Interviewer: What surface does this minibinder cover?

Designer: A patch of loops, with adjoining helix and strand residues, on a methyltransferase from Candidatus Parvarchaeota. All structures and binding outcomes here are computed predictions, not measurements.

Interviewer: The target sequence is: MIGVSEDPRVYPVSEDSMLLLKAVEASRGKVLDMCAGTGVVGLNAAKFADEVTLVDINEYALNLINLNASKNNIDNIRVIKSDLFSELENEKFDVIFMNPPYLPGNASTSDYLDIATIGGKEGHEFTERFVLEAKKHLEPGGRIFMVLSTKYNTEKVYKAMRSVGLSYRVIDSESFFFEKLILIEAYSEG

The 64-residue starting binder is: MLFEKTVQGYTLRIEPDPDDPENTVILRIYDPDGGLVFEERLPYALLDEVIDYAKRILLKIAFS

Structure prediction before any mutation:
Amino acid sequence: MIGVSEDPRVYPVSEDSMLLLKAVEASRGKVLDMCAGTGVVGLNAAKFADEVTLVDINEYALNLINLNASKNNIDNIRVIKSDLFSELENEKFDVIFMNPPYLPGNASTSDYLDIATIGGKEGHEFTERFVLEAKKHLEPGGRIFMVLSTKYNTEKVYKAMRSVGLSYRVIDSESFFFEKLILIEAYSEG
Amino acid sequence: MLFEKTVQGYTLRIEPDPDDPENTVILRIYDPDGGLVFEERLPYALLDEVIDYAKRILLKIAFS
Repeated sequence: MIGVSEDPRVYPVSEDSMLLLKAVEASRGKVLDMCAGTGVVGLNAAKFADEVTLVDINEYALNLINLNASKNNIDNIRVIKSDLFSELENEKFDVIFMNPPYLPGNASTSDYLDIATIGGKEGHEFTERFVLEAKKHLEPGGRIFMVLSTKYNTEKVYKAMRSVGLSYRVIDSESFFFEKLILIEAYSEG
Repeated sequence: MLFEKTVQGYTLRIEPDPDDPENTVILRIYDPDGGLVFEERLPYALLDEVIDYAKRILLKIAFS
């Protein structure tokens, strides 16, 4: 496993990243690391892939990904600033990794606790946008590996998957106090 | 104040719930402008676990 440097302006390697790393050996062909952060997932996928595209909106993350790639002599990558697929029009991938920004949902949280700036109104809207677009960017037989949290309404994410014809299965999980992280694999032909 | 931490200008505070101070703590996160963006009530008896959980939430909010 490739170690990465950190930057205080970039989301660090955390439990969600470690859970998603369990799927990197499924990488093949063209790989996308969406919301890549430090690049830990996409850079570790690179040895199994023909190429890896790493995407983030945070320019500090893009710089950090390039630094981490250079330090580890990884050169089969592209690093792109993009809001989800906005800069990836017409591109398709065999494997997509997604560690979404999400806010833990709490049904008792008041309506004026506006989480729209971080993950939508209830923490699932960013991931829902991803799902609605992601199928168009999958090669035939392509797979999506994504981390979800029990702190938001996962049923809306699953409903979005069904609406675009994606099936899913839970392939791992990790339980903490007050939260459970779920690693899912999504695919067509459900 | 039971716990306070700031990351990227976001401030986490954990305090006893004034309505039930012996049994409940309130976890709050404020954005850099002082606006409340997250609030949850959790058991005081599990304060150490609340702090660990709250730190994870702070990171997710501060870097999203």

The first variant changes E to W at position 49, on the helix against target F177, and F to L at position 63, in a loop against target P8 through P12. Is it a stronger partner?

Designer: No, a weaker one is predicted, with no reliable placement. Either substitution could be responsible. The parent sequence, our best design so far, changes only when a variant improves on it.

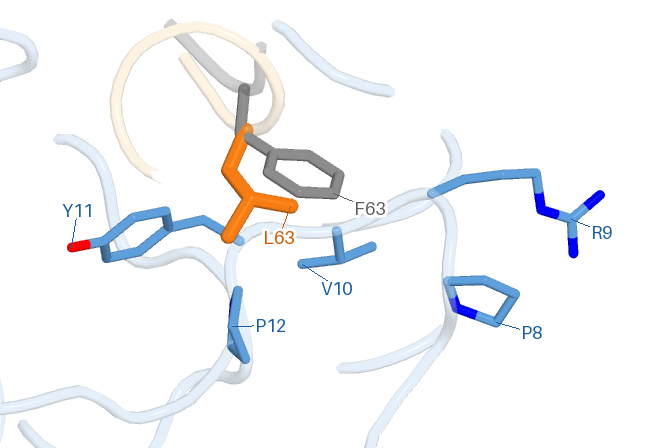
F to L at position 63, overlaid on the parent pose, with the old side chain gray, the new one orange and target P8 through P12 blue. Throughout, dashed lines are the polar contacts of just the one model drawn; the discussion ignores those that don't recur across predictions.

Interviewer: Does I to Y at position 61, a helix contact with target I118, gain or lose affinity alongside F to D at position 63?

Designer: It likely loses affinity, and its pose is uncertain. Aspartate may be a poor replacement for a ring lying against target Y11 and P12.

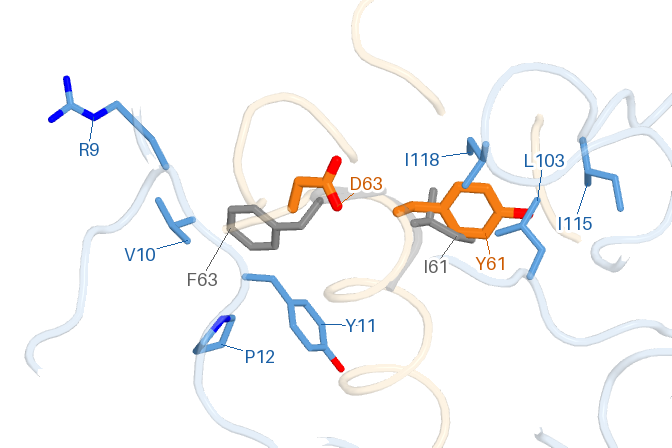
F to D at position 63 and I to Y at position 61, overlaid on the parent pose near target Y11, P12 and I118.

Interviewer: What is your verdict on F to I at position 63 with L to A at position 36, a loop residue without steady target contact?

Designer: Unfavourable; predicted binding goes down, and no clear pose emerges. All these variants remove the aromatic ring at position 63, suggesting that it matters, though none isolates it.

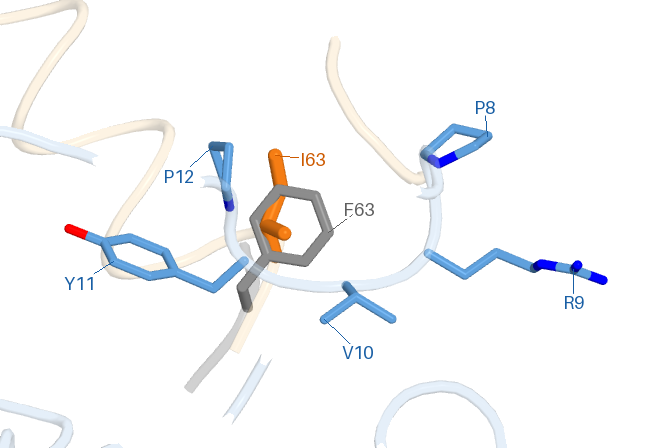
F to I at position 63, overlaid on the parent pose beside target P8 through P12.

Interviewer: Does F to Y at position 63 make a stronger partner, together with D to N at position 31, in a loop off the interface?

Designer: Yes, a stronger one is predicted, and both enter the parent sequence. Y63 keeps the ring's packing and adds a hydrogen bond to the backbone of target P8. That plausibly explains the gain, since N31 makes no lasting contact.

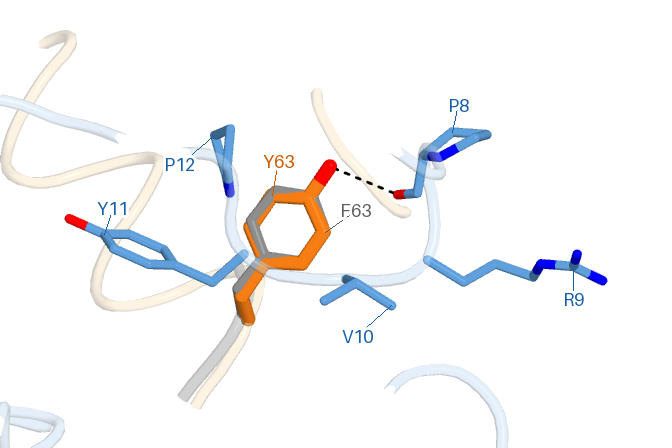
F to Y at position 63, beside target P8 through P12.

Interviewer: Assess P to F at position 43, a strand residue resting on target F178.

Designer: It likely loses a great deal of affinity, and cannot be placed with confidence. Proline is compact and restricts the backbone, so phenylalanine may crowd the site or alter the binder's local shape.

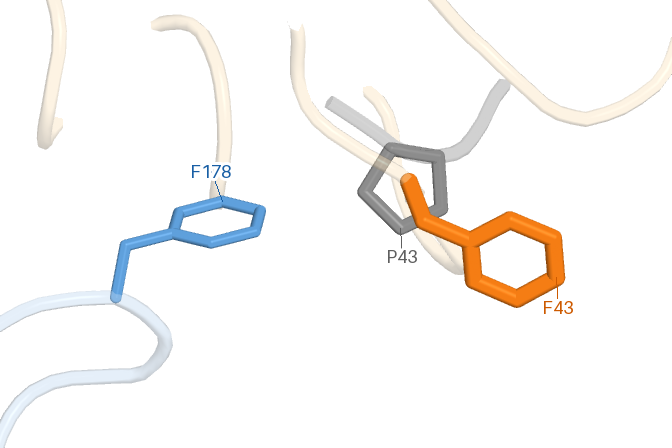
P to F at position 43, beside target F178.

Interviewer: On the helix, R56 packs against target F176 and forms a salt bridge with E179, while I61 now touches target P104. Your verdict on R to E at position 56 with I to E at position 61?

Designer: Strongly unfavourable; modelled binding falls steeply, leaving the pose unresolved. E56 could repel target E179, while E61 puts charge at a nonpolar contact.

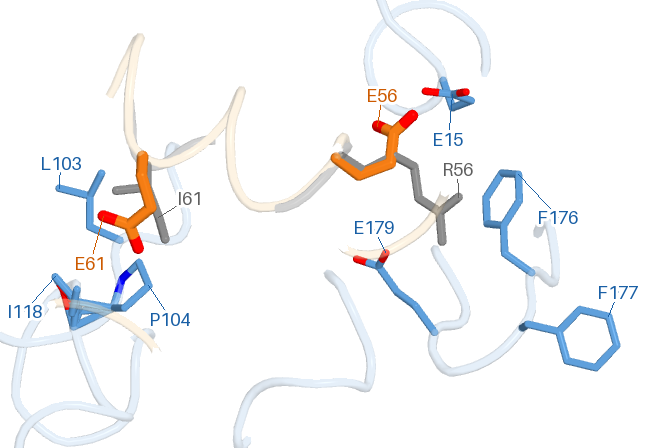
R to E at position 56 and I to E at position 61, overlaid on the parent pose near target P104, F176 and E179.

Interviewer: Take L to Y at position 36, which now grazes target I115, and Y to D at position 53, on the helix against target K151, F178 and E179. A stronger partner?

Designer: No, the prediction is weaker. Y36 brushes target L113, and D53 contacts F177 and F178, hydrogen bonding to their backbone. The binder shifts, with its L27, F38 and E40 replacing L42, P43 and L46 against target F178. The new bonds may not repay the lost ring packing.

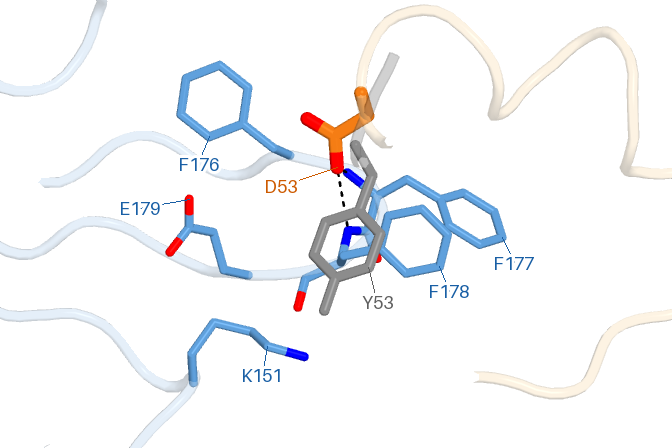
Y to D at position 53, near target K151, F177 and F178.

Interviewer: Assess two helix substitutions, V to F at position 50 and K to L at position 60. V50 touches target F178. K60 lies against target Y11 and Y102, pairs with D16 and hydrogen bonds to the P100 backbone.

Designer: A large affinity loss is likely, with no dependable pose. Leucine cannot make lysine's polar bonds, and phenylalanine may be too bulky at position 50.

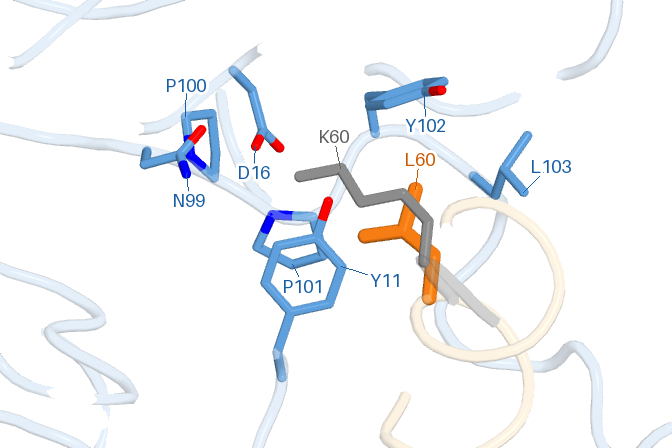
K to L at position 60, near target Y11, D16, P100 and Y102.

Interviewer: How do you judge L to D at position 59, on the helix against target Y11 and P12, with Y to F at position 63, currently bonded to target P8?

Designer: Favourable; predicted binding rises, and both are carried forward. The pose shifts, D59 has no steady contact, and F63 leaves target P8 while reaching L113 and A116. Binder Y10 now meets target L113 and hydrogen bonds to D114, and the binder's L36 backbone bonds to target N106. Some packing around target F177 through E179 disappears. The new seating may explain the gain, but neither substitution earns sole credit.

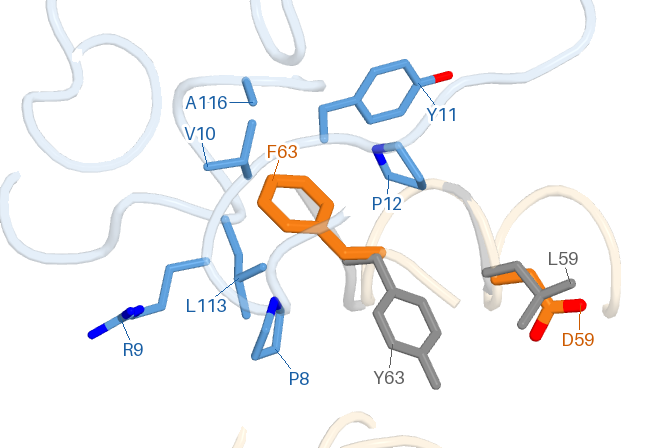
Y to F at position 63 and L to D at position 59, with the old binder overlaid on the new pose near target Y11, P12, L113 and A116.

Interviewer: Y53 now hydrogen bonds to target K151 and touches F177 and F178. K60 bonds to target Y11 and Y102, touches L103, and pairs with E15 and D16. Do Y to F at position 53 and K to R at position 60 make a stronger partner?

Designer: No, a far weaker one is predicted, without a settled placement. Phenylalanine lacks the hydrogen-bonding hydroxyl, and arginine's broader tip may not fit where lysine does.

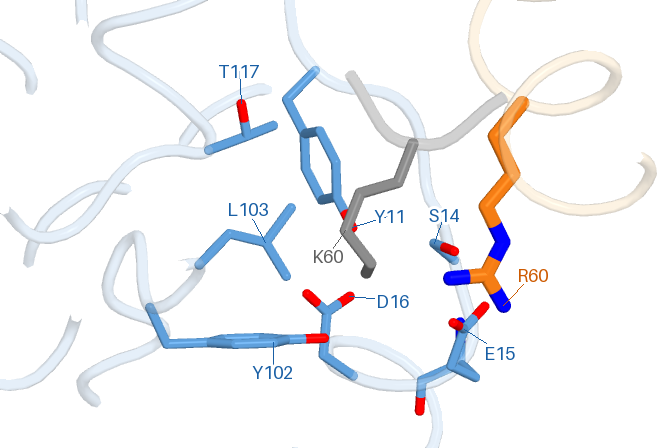
K to R at position 60, overlaid on the parent pose near target Y11, E15, D16 and Y102.

Interviewer: Is affinity gained or lost with P to R at position 16, in a strand, and D to S at position 20, in a loop? Neither steadily touches the target.

Designer: Likely neither; predicted affinity holds. The new residues also stay off the interface, which probably explains it. The parent sequence stands.

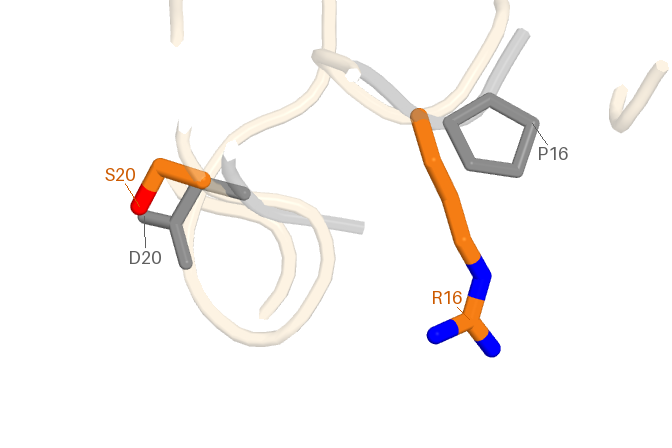
P to R at position 16 and D to S at position 20, with no target residue close enough to draw.

Interviewer: Your verdict on L to I at position 46, a loop contact with target F178?

Designer: Unfavourable; computed binding goes down. I46 touches both target F177 and F178, but binder E49 loses its contact with F178. Branching nearer the backbone may disturb the neighbouring packing.

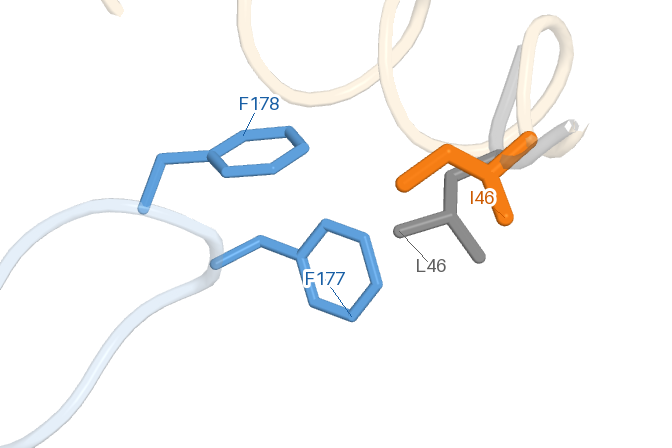
L to I at position 46, beside target F177 and F178.

Interviewer: Does D to V at position 52, a helix residue without steady target contact, give a stronger partner?

Designer: Yes, according to the prediction, and it joins the parent sequence. V52 rests against target F177, so a small nonpolar side chain probably helps by covering more of that ring.

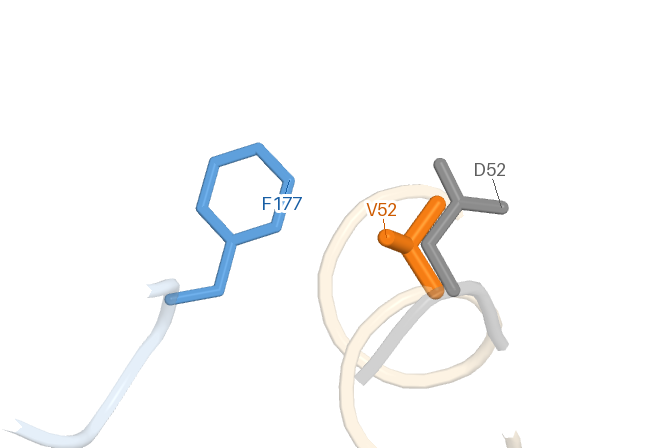
D to V at position 52, beside target F177.

Interviewer: Assess L to I at position 36, whose backbone bonds to target N106, with Y to D at position 53, still against target K151, F177 and F178.

Designer: It likely loses much affinity, and its placement is unclear. Both variants carrying D53 fare poorly, which points toward the missing ring, although both also alter position 36.

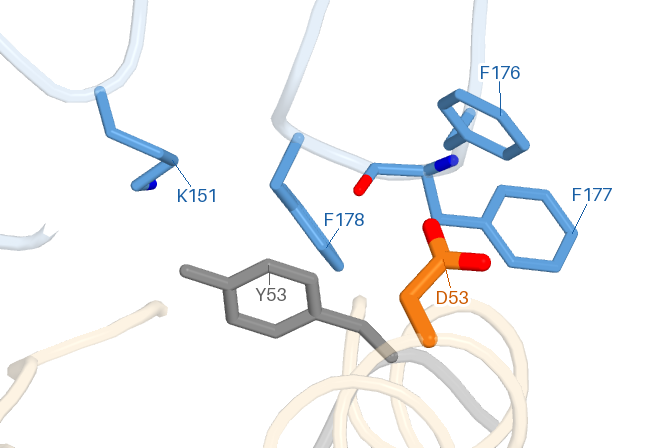
Y to D at position 53, overlaid on the parent pose near target K151, F177 and F178.

Interviewer: What about Y to F at position 53, beside target K151, with K to M at position 60, paired with target E15 and D16?

Designer: Very unfavourable; predicted binding drops sharply, with no trustworthy pose. Methionine offers length without charge, and F53 again lacks the hydroxyl. Lost polar bonds at either site could be the cause.

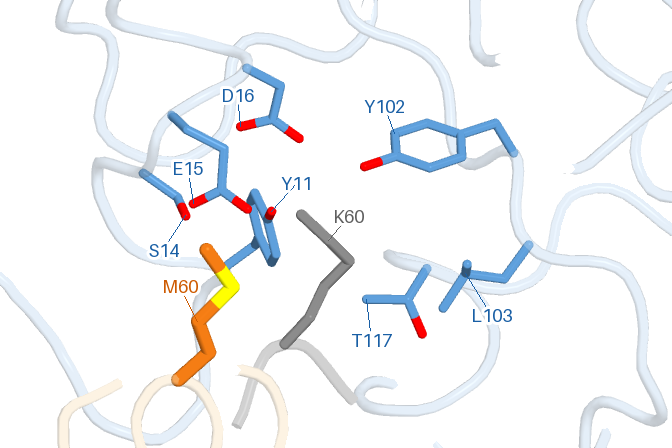
K to M at position 60, overlaid on the parent pose near target Y11, E15, D16 and Y102.

Interviewer: Do we get a stronger partner from L to E at position 46, against target F178, and Y to H at position 53, bonded to target K151?

Designer: Yes, a stronger one is expected, and both are kept. E46 still touches target F178. H53 preserves tyrosine's packing and its bond to K151, adding a hydrogen bond to the target's F177 backbone. A smaller polar ring seems to suit this site, though E46 may contribute.

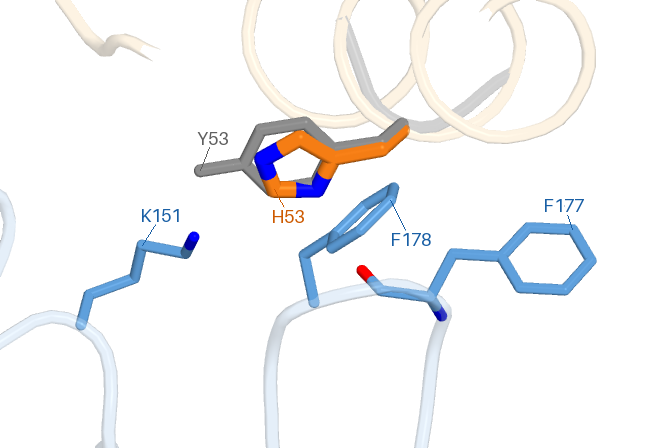
Y to H at position 53, beside target K151, F177 and F178.

Interviewer: Does F to V at position 63 gain or lose affinity? The ring contacts target R9 through P12, L113 and A116.

Designer: A large loss is predicted. V63 reaches only target P12 and L113, and binder K60 loses its packing against target L103. Valine appears too small to span this surface.

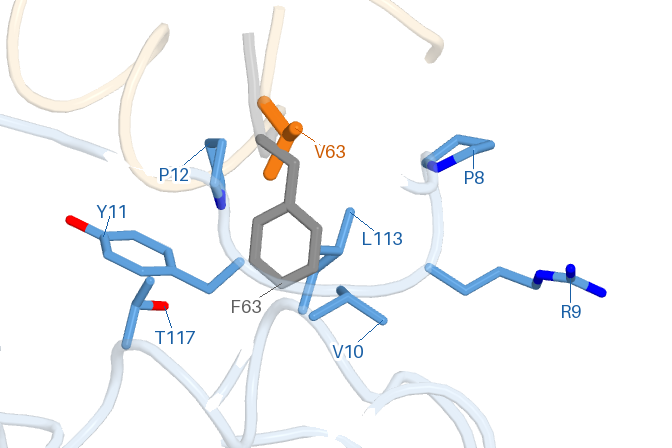
F to V at position 63, near target P8 through P12 and L113.

Interviewer: Which design is best overall?

Designer: The one carrying N31, E46, V52, H53 and D59, with F63 restored. It is predicted to bind far better than the start, with a confidently modelled interface.

Its sequence is: MLFEKTVQGYTLRIEPDPDDPENTVILRIYNPDGGLVFEERLPYAELDEVIVHAKRILDKIAFS

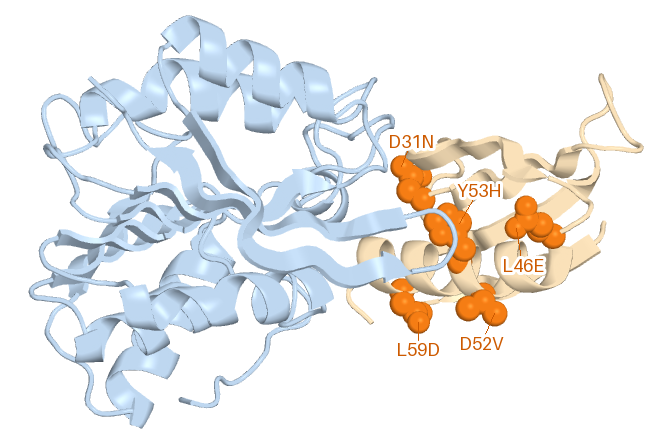
The final complex, with the target pale blue, the binder pale orange and side chains that differ from the start as orange spheres.

Interviewer: What does this target want from a binder?

Designer: The predictions favour an aromatic ring at position 63 against the target's R9 to P12 loop, and lysine at 60 reaching target Y11, D16 and Y102. At 53 they favour a hydrogen-bonding ring beside target K151, at 56 arginine opposite target E179, and at 61 a nonpolar side chain. The evidence for 53, 56, 60 and 61 comes from paired substitutions, so it is less certain.

Around target F177 and F178, they favour compact side chains such as P43, V50 and V52, while position 46 accepts leucine or glutamate. They argue against isoleucine at 46, bulky rings at 43 or 50, acidic residues at 53, 56 or 61, replacing K60, and giving up the ring at 63.